# Nanobody design against a CopG domain protein

The target was a ribbon-helix-helix protein CopG domain-containing protein from unclassified Caudoviricetes.

Target sequence: MTGIRVYTLLTPGQKAELTALAAKLDRSVSYLIGRAIKDHIGGRARYSSAEATKKVFTRTDKETADRVKAVAAANSVHEWEVVNAAVETYLEAQN

Starting nanobody, numbered sequentially along the chain: DVQLVESGGGLVQPGGSLRLSCAASESIAGIKKMAWYRQGPGEQRELVAVILDNGITGYADSVKGRFTISRDNAKNMVYLLMSNLRPEDTAVYYCNRARGGPWGQGTQVTVSS

A model of the two together, with the target as the first chain:
């Protein structure tokens, strides 16, 4: 179910890397952000970069959106920062 | 891990071109992501180009259409062809695995009239 819009901000480098991976997998950047949330959301010690300026969206189900909200609240950060951290972890896992 | 040595930097005028080279100490054929990063004065090191093991590339918007990353797995080389260079491209350029380390010394590119 892709009914709930969730956004993040990416650094130019994160976007470049994610775009390349999306092309390799024949998927959209939006799809990969959704995968990152589902597979890699968790408590990271660091959540944001001052250079994250590229706004991107995905759509996801209620359960996943609620997890983003809960993790953001638990860590006193914005939801977009939780998603950014999940994308970072996803990109690390693809090395 | 793989040792990577950058070269090919220099002083160039705006609008000019430059090719950076990255020599690897061992085979890069199995490395899924190779990348060029840059760090300008007072800035954090940021990825500007990435190339995957199947040759697919990605670029930061600021360099897209002007920079071309390539890899030659047989020679254990990664390249960055930079065209239409601008003063804001001035930086130390580093080659590495995407999300790798440790970093080499890099190669300085200075774009100035």

None of these binders was made or assayed; all structures and effects on binding are predictions.

## The loops facing target K24 and the C-terminus

The first mutant combined D to I at position 53 with T to D at position 57, both in CDR2. Binder D53 had formed a salt bridge with target K24, while T57 only grazed target A20. The pair made the binder a far worse predicted partner than the starting design. No reliable bound structure emerged. Isoleucine cannot pair with a lysine's charge, so the lost salt bridge was a plausible cause, though neither swap was tried alone.

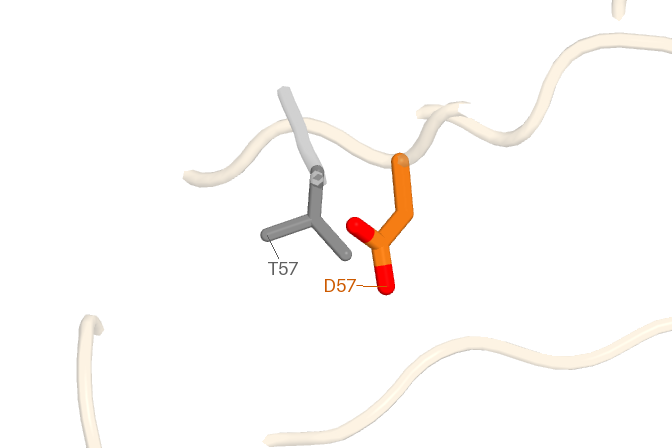
T to D at position 57, with the old side chain gray and the new one orange; target residues, blue in these close-ups, are too distant to appear. These views use one predicted model apiece and draw its polar contacts as dashes; the text goes by what most predictions agree on, which may be fewer bonds.

Next came L to M at position 52 in CDR2 and R to F at position 99 in CDR3. Binder L52 had rested against target A20, L21 and K24. R99 had formed salt bridges with target E17 and E88 and lain against L91 and E92. What these swaps did was sharply reduce predicted binding, leaving the binder's placement uncertain. Removing a positive charge from between glutamates looked more disruptive than exchanging greasy side chains, but the effects were not separated.

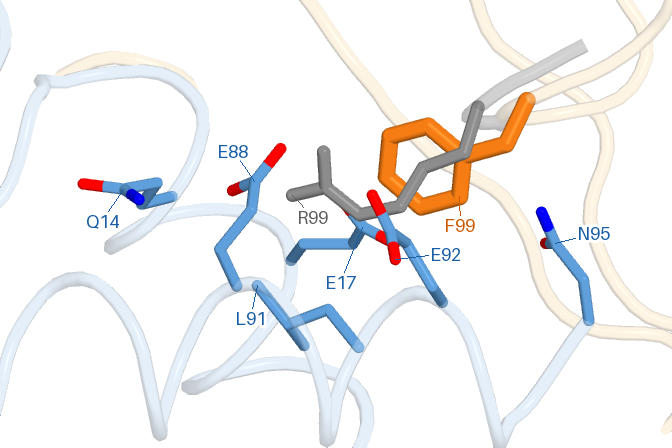
R to F at position 99, laid onto the incumbent's pose, with target Q14, E17, E88, L91, E92 and N95.

In CDR1, K to Y at position 32 replaced a lysine that only brushed Q94 and N95 at the target's C-terminus. The swap greatly weakened modelled binding, and no trustworthy complex was obtained. The lysine's faint contacts did not explain so large a change.

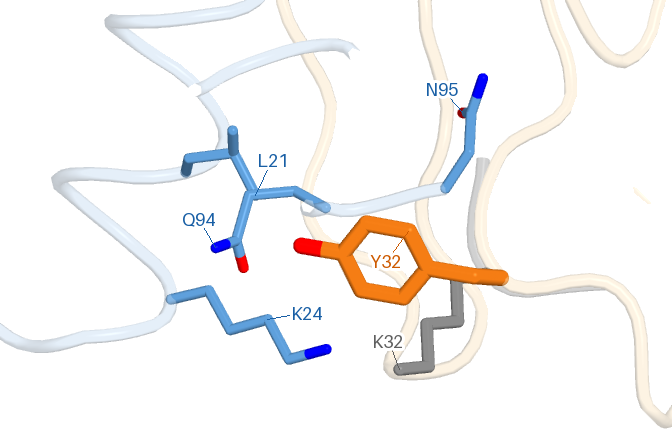
K to Y at position 32, overlaid on the incumbent's pose, with target L21, K24, Q94 and N95.

L to K at position 52 changed the leucine lying against target A20, L21 and K24. This mutant was predicted to bind far worse and had no dependable docking position. Lysine probably suited the site poorly, since it brought a charge to a nonpolar patch of helix, right beside the like charge of target K24. The starting design remained the incumbent.

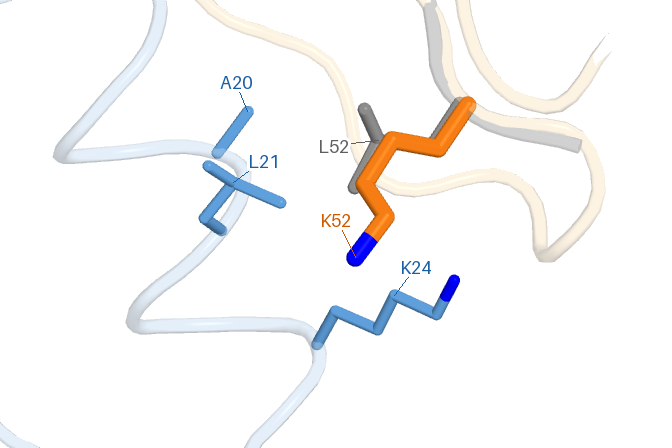
L to K at position 52, superimposed on the incumbent's pose, with target A20, L21 and K24.

## Around target E17 and A20

K to Y at position 32 returned, now with K to R at position 33. Binder K32 had touched the target's tail only lightly. K33 had formed a salt bridge with target E17, lain against E17, Q94 and N95, and hydrogen-bonded to the backbone of L91. The effect was to boost predicted binding, and this mutant became the incumbent.

Binder Y32 settled against target K24 and Q94, while R33 kept only the salt bridge to E17. Since the tyrosine alone had fared badly, the arginine made the difference in that setting, perhaps by engaging E17 in a way that accommodated the neighboring ring. Whether arginine would have helped by itself was not tested.

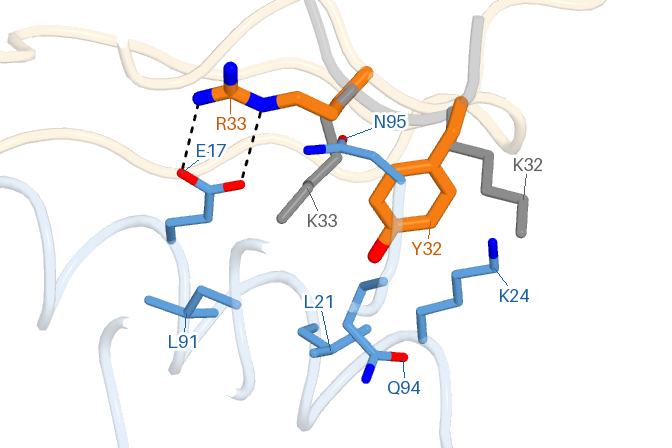
K to R at position 33 and K to Y at position 32, with target E17, L21, K24, L91, Q94 and N95.

The next mutant carried V to I at position 50 and T to N at position 57. Binder V50 had sat against target E17, and T57 had just reached A20. Together the swaps severely weakened predicted binding, and the complex could not be modelled with confidence. Extra bulk may have crowded the target helix, although either swap could have been responsible.

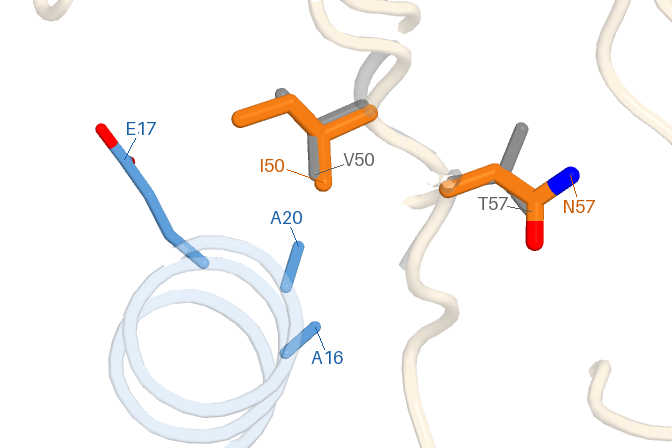
V to I at position 50 and T to N at position 57, with target A16, E17 and A20.

L to F at position 52 was paired with A to I at position 98. In the incumbent, binder L52 touched target A20 and K24, while A98 had no consistent contact. The pair made the nanobody bind better in the prediction, and both swaps were kept.

Binder F52 covered target L21 as well as A20 and K24, and I98 met N95. Elsewhere, binder R33 and L47 came to rest against target E17. The ring plausibly filled the nonpolar patch more fully than leucine, but the credit could not be divided between the swaps.

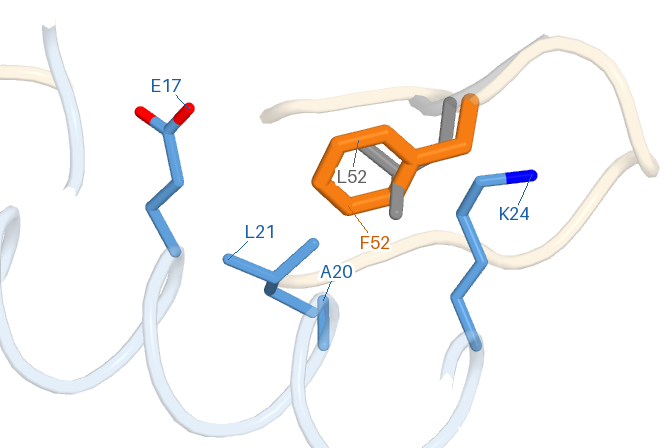
L to F at position 52, with target E17, A20, L21 and K24.

R to I at position 33 came with N to H at position 54. Binder R33 had lain along target E17 and paired with its charge, and N54 had leaned on target K24. These swaps cut predicted binding drastically, with no credible bound arrangement. Isoleucine could not supply the salt bridge to E17, a likely cost, though the histidine may also have contributed.

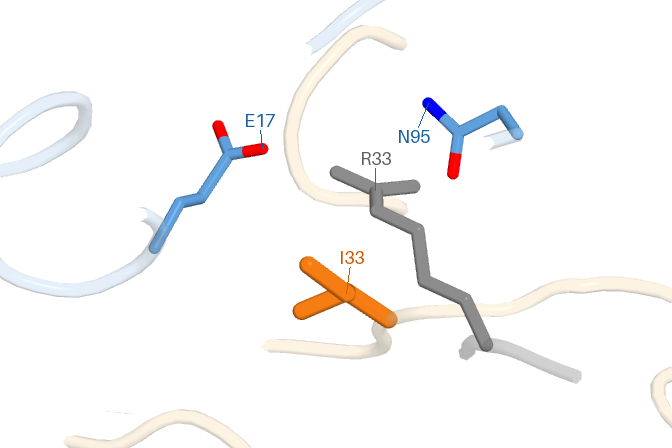
R to I at position 33, with target E17 and N95.

## The rim of the interface

G to D at position 55 in CDR2 and G to R at position 100 in CDR3 replaced glycines that had no lasting contact with the target. The swaps strengthened predicted binding and were carried into a new incumbent.

Binder D55 stayed clear of the target, and R100 merely skimmed target E92. Binder Y32 gained contact with target N95, while R33 no longer lay closely along E17. Positive charge near the acidic helix, or less flexible loops, might have helped, but these small changes in contact did not establish a cause.

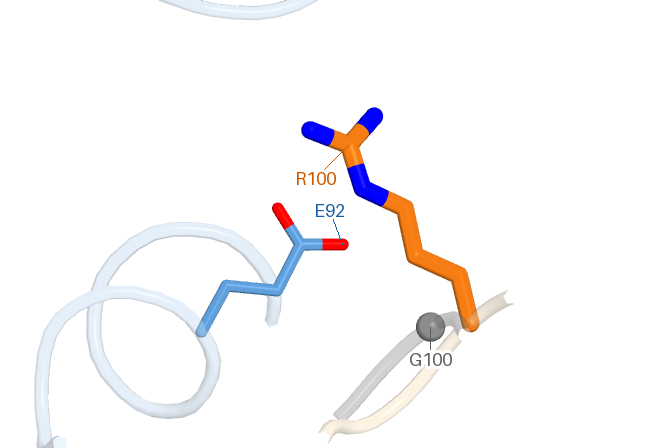
G to R at position 100, with target E92.

A to S at position 29 altered a CDR1 residue with no regular target contact. The binder was predicted to bind about the same, and the incumbent stayed. The serine made no steady contact either, so its hydroxyl apparently had nothing to engage.

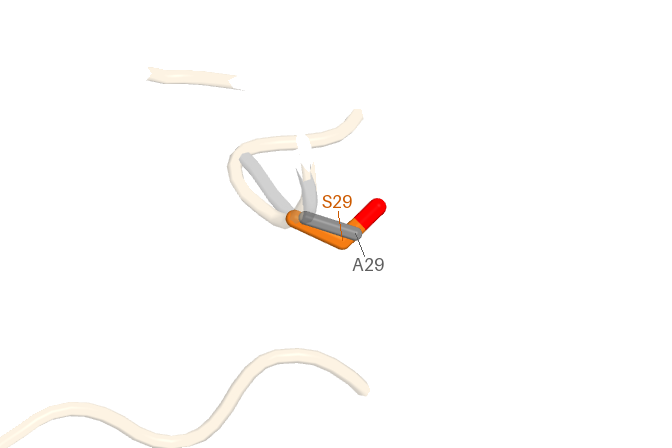
A to S at position 29, with no target residue near enough to draw.

Another CDR2 mutant combined T to R at position 57 with G to A at position 58. Binder T57 had grazed target A20, and G58 had lightly touched A16 and A20. The result was a steep drop in computed binding, without a reliable model of the complex. These light contacts may have marked a close approach with little spare room, though the swap at fault was not identified.

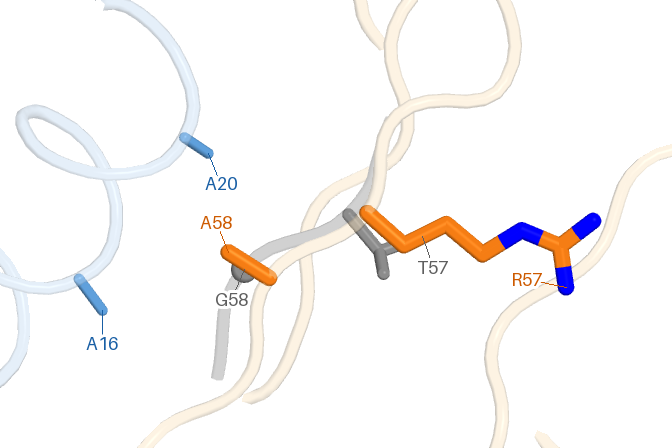
G to A at position 58 and T to R at position 57, with target A16 and A20.

G to P at position 101 changed a CDR3 glycine that made no sustained contact with the target. This swap strengthened modelled binding and joined the incumbent.

The proline itself stayed off the target. However, binder R33 gained hydrogen bonds to the backbone of target L91 and Q94, and framework residue E46 gained one to target T11. Proline restricts backbone motion, so it may have steadied CDR3 and helped the binder seat itself.

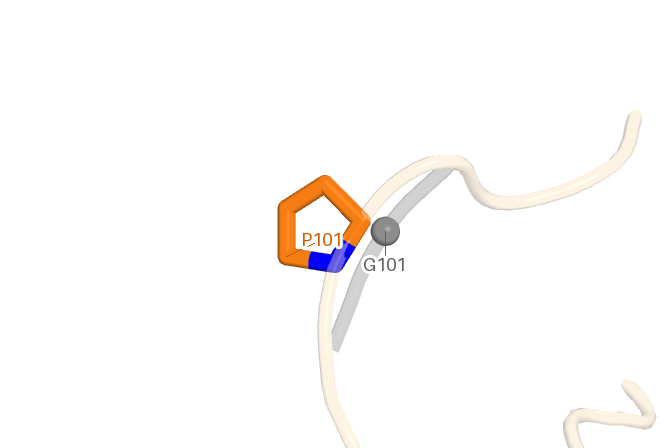
G to P at position 101, with no target residue within drawing range.

## CDR2 and its neighboring loops

V to L at position 50 was tried with G to L at position 58. Binder V50 had pressed against target E17, and G58 had sat just within reach of A16 and A20. The pair made predicted binding far worse and left the docking unresolved. Crowding was again plausible, as every mutant that enlarged either position fared badly, but always with another swap present.

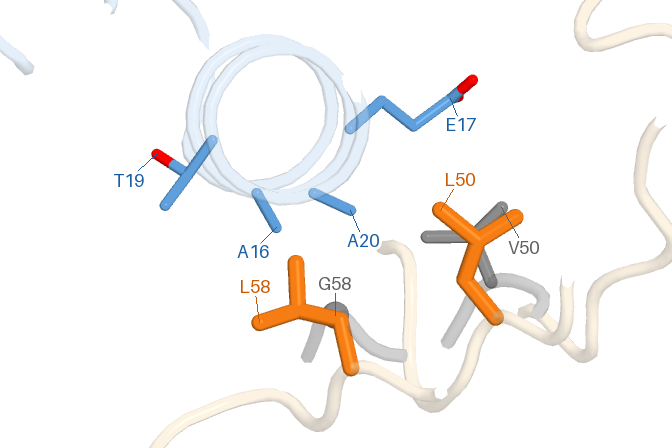
G to L at position 58 and V to L at position 50, with target A16, E17, T19 and A20.

N to S at position 54 shortened the binder residue resting on target K24. What this single swap did was greatly reduce expected binding, and no convincing complex formed. Serine may have been too short to preserve the contact, or the asparagine's amide may have supported the CDR2 turn.

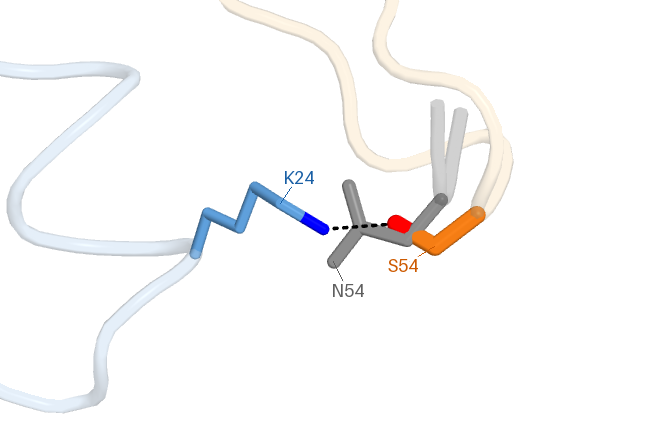
N to S at position 54, with target K24.

Y to R at position 32 accompanied R to N at position 99. Binder Y32 had lain against target K24, Q94 and N95. R99 had contacted target E17, L91 and E92, with salt bridges to E17 and E88. The swaps heavily weakened predicted binding, and the binder could not be placed with confidence. Either could have been responsible: one replaced a ring with a positive charge near target K24, and the other removed the charge serving the glutamates.

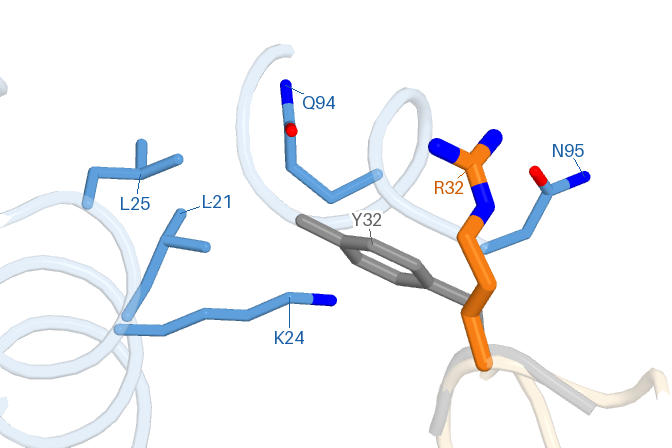
Y to R at position 32, with target L21, K24, L25, Q94 and N95.

N to T at position 54 again replaced the asparagine lying against target K24. The mutant was predicted to bind far worse than the incumbent, with no dependable bound structure. Threonine, like serine, offers a hydroxyl on a short side chain, which suggested that polarity alone could not substitute for asparagine's shape and amide.

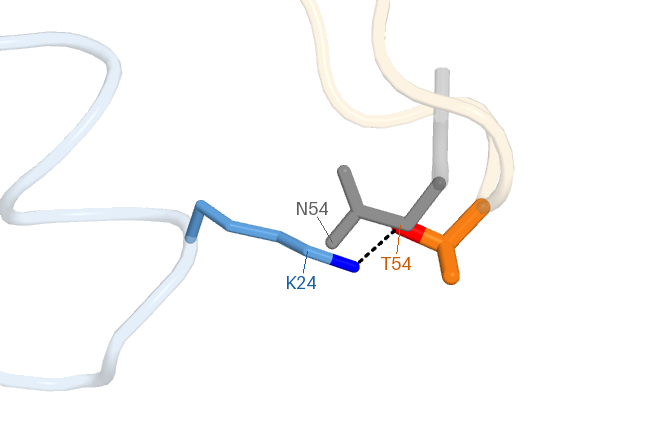
N to T at position 54, with target K24.

## The whole interface

The best design carried Y32, R33, F52, D55, I98, R100 and P101. It was predicted to bind far better than the starting nanobody, with a confidently modelled interface.

Final sequence: DVQLVESGGGLVQPGGSLRLSCAASESIAGIYRMAWYRQGPGEQRELVAVIFDNDITGYADSVKGRFTISRDNAKNMVYLLMSNLRPEDTAVYYCNRIRRPPWGQGTQVTVSS

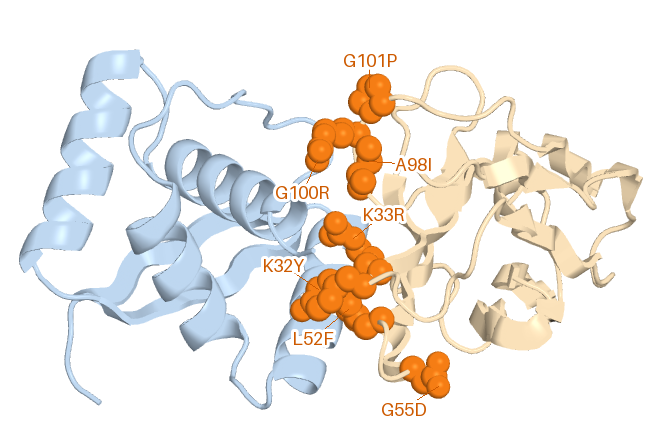
The final complex, with the target pale blue, the binder pale orange and the side chains changed from the start as orange spheres.

The predictions favored positive charge against the target's glutamates. Binder R33 paired with target E17 and hydrogen-bonded to the backbone near the C-terminus, while binder R99 spanned target E17 and E88. Target A20, L21, A23 and K24 suited nonpolar cover from binder F52 and I56, with binder D53 meeting the charge of K24 and N54 resting beside it. Binder Y32 reached from target K24 to the tail, but was favored only alongside R33.

The framework also took part. Binder L47 lay against target G13 and E17, binder E46 hydrogen-bonded to target T11, and binder D61 paired with target K54. Proline was favored at binder position 101, apparently indirectly, while D55, I98 and R100 had no firm final contacts and no individually established benefit.

The predictions argued most directly against lysine at binder position 52 and serine or threonine at 54. On the weaker evidence of paired swaps, they also favored keeping the charges at binder positions 33, 53 and 99, and avoiding extra bulk at 50, 57 and 58, where V, T and G lay along the target helix.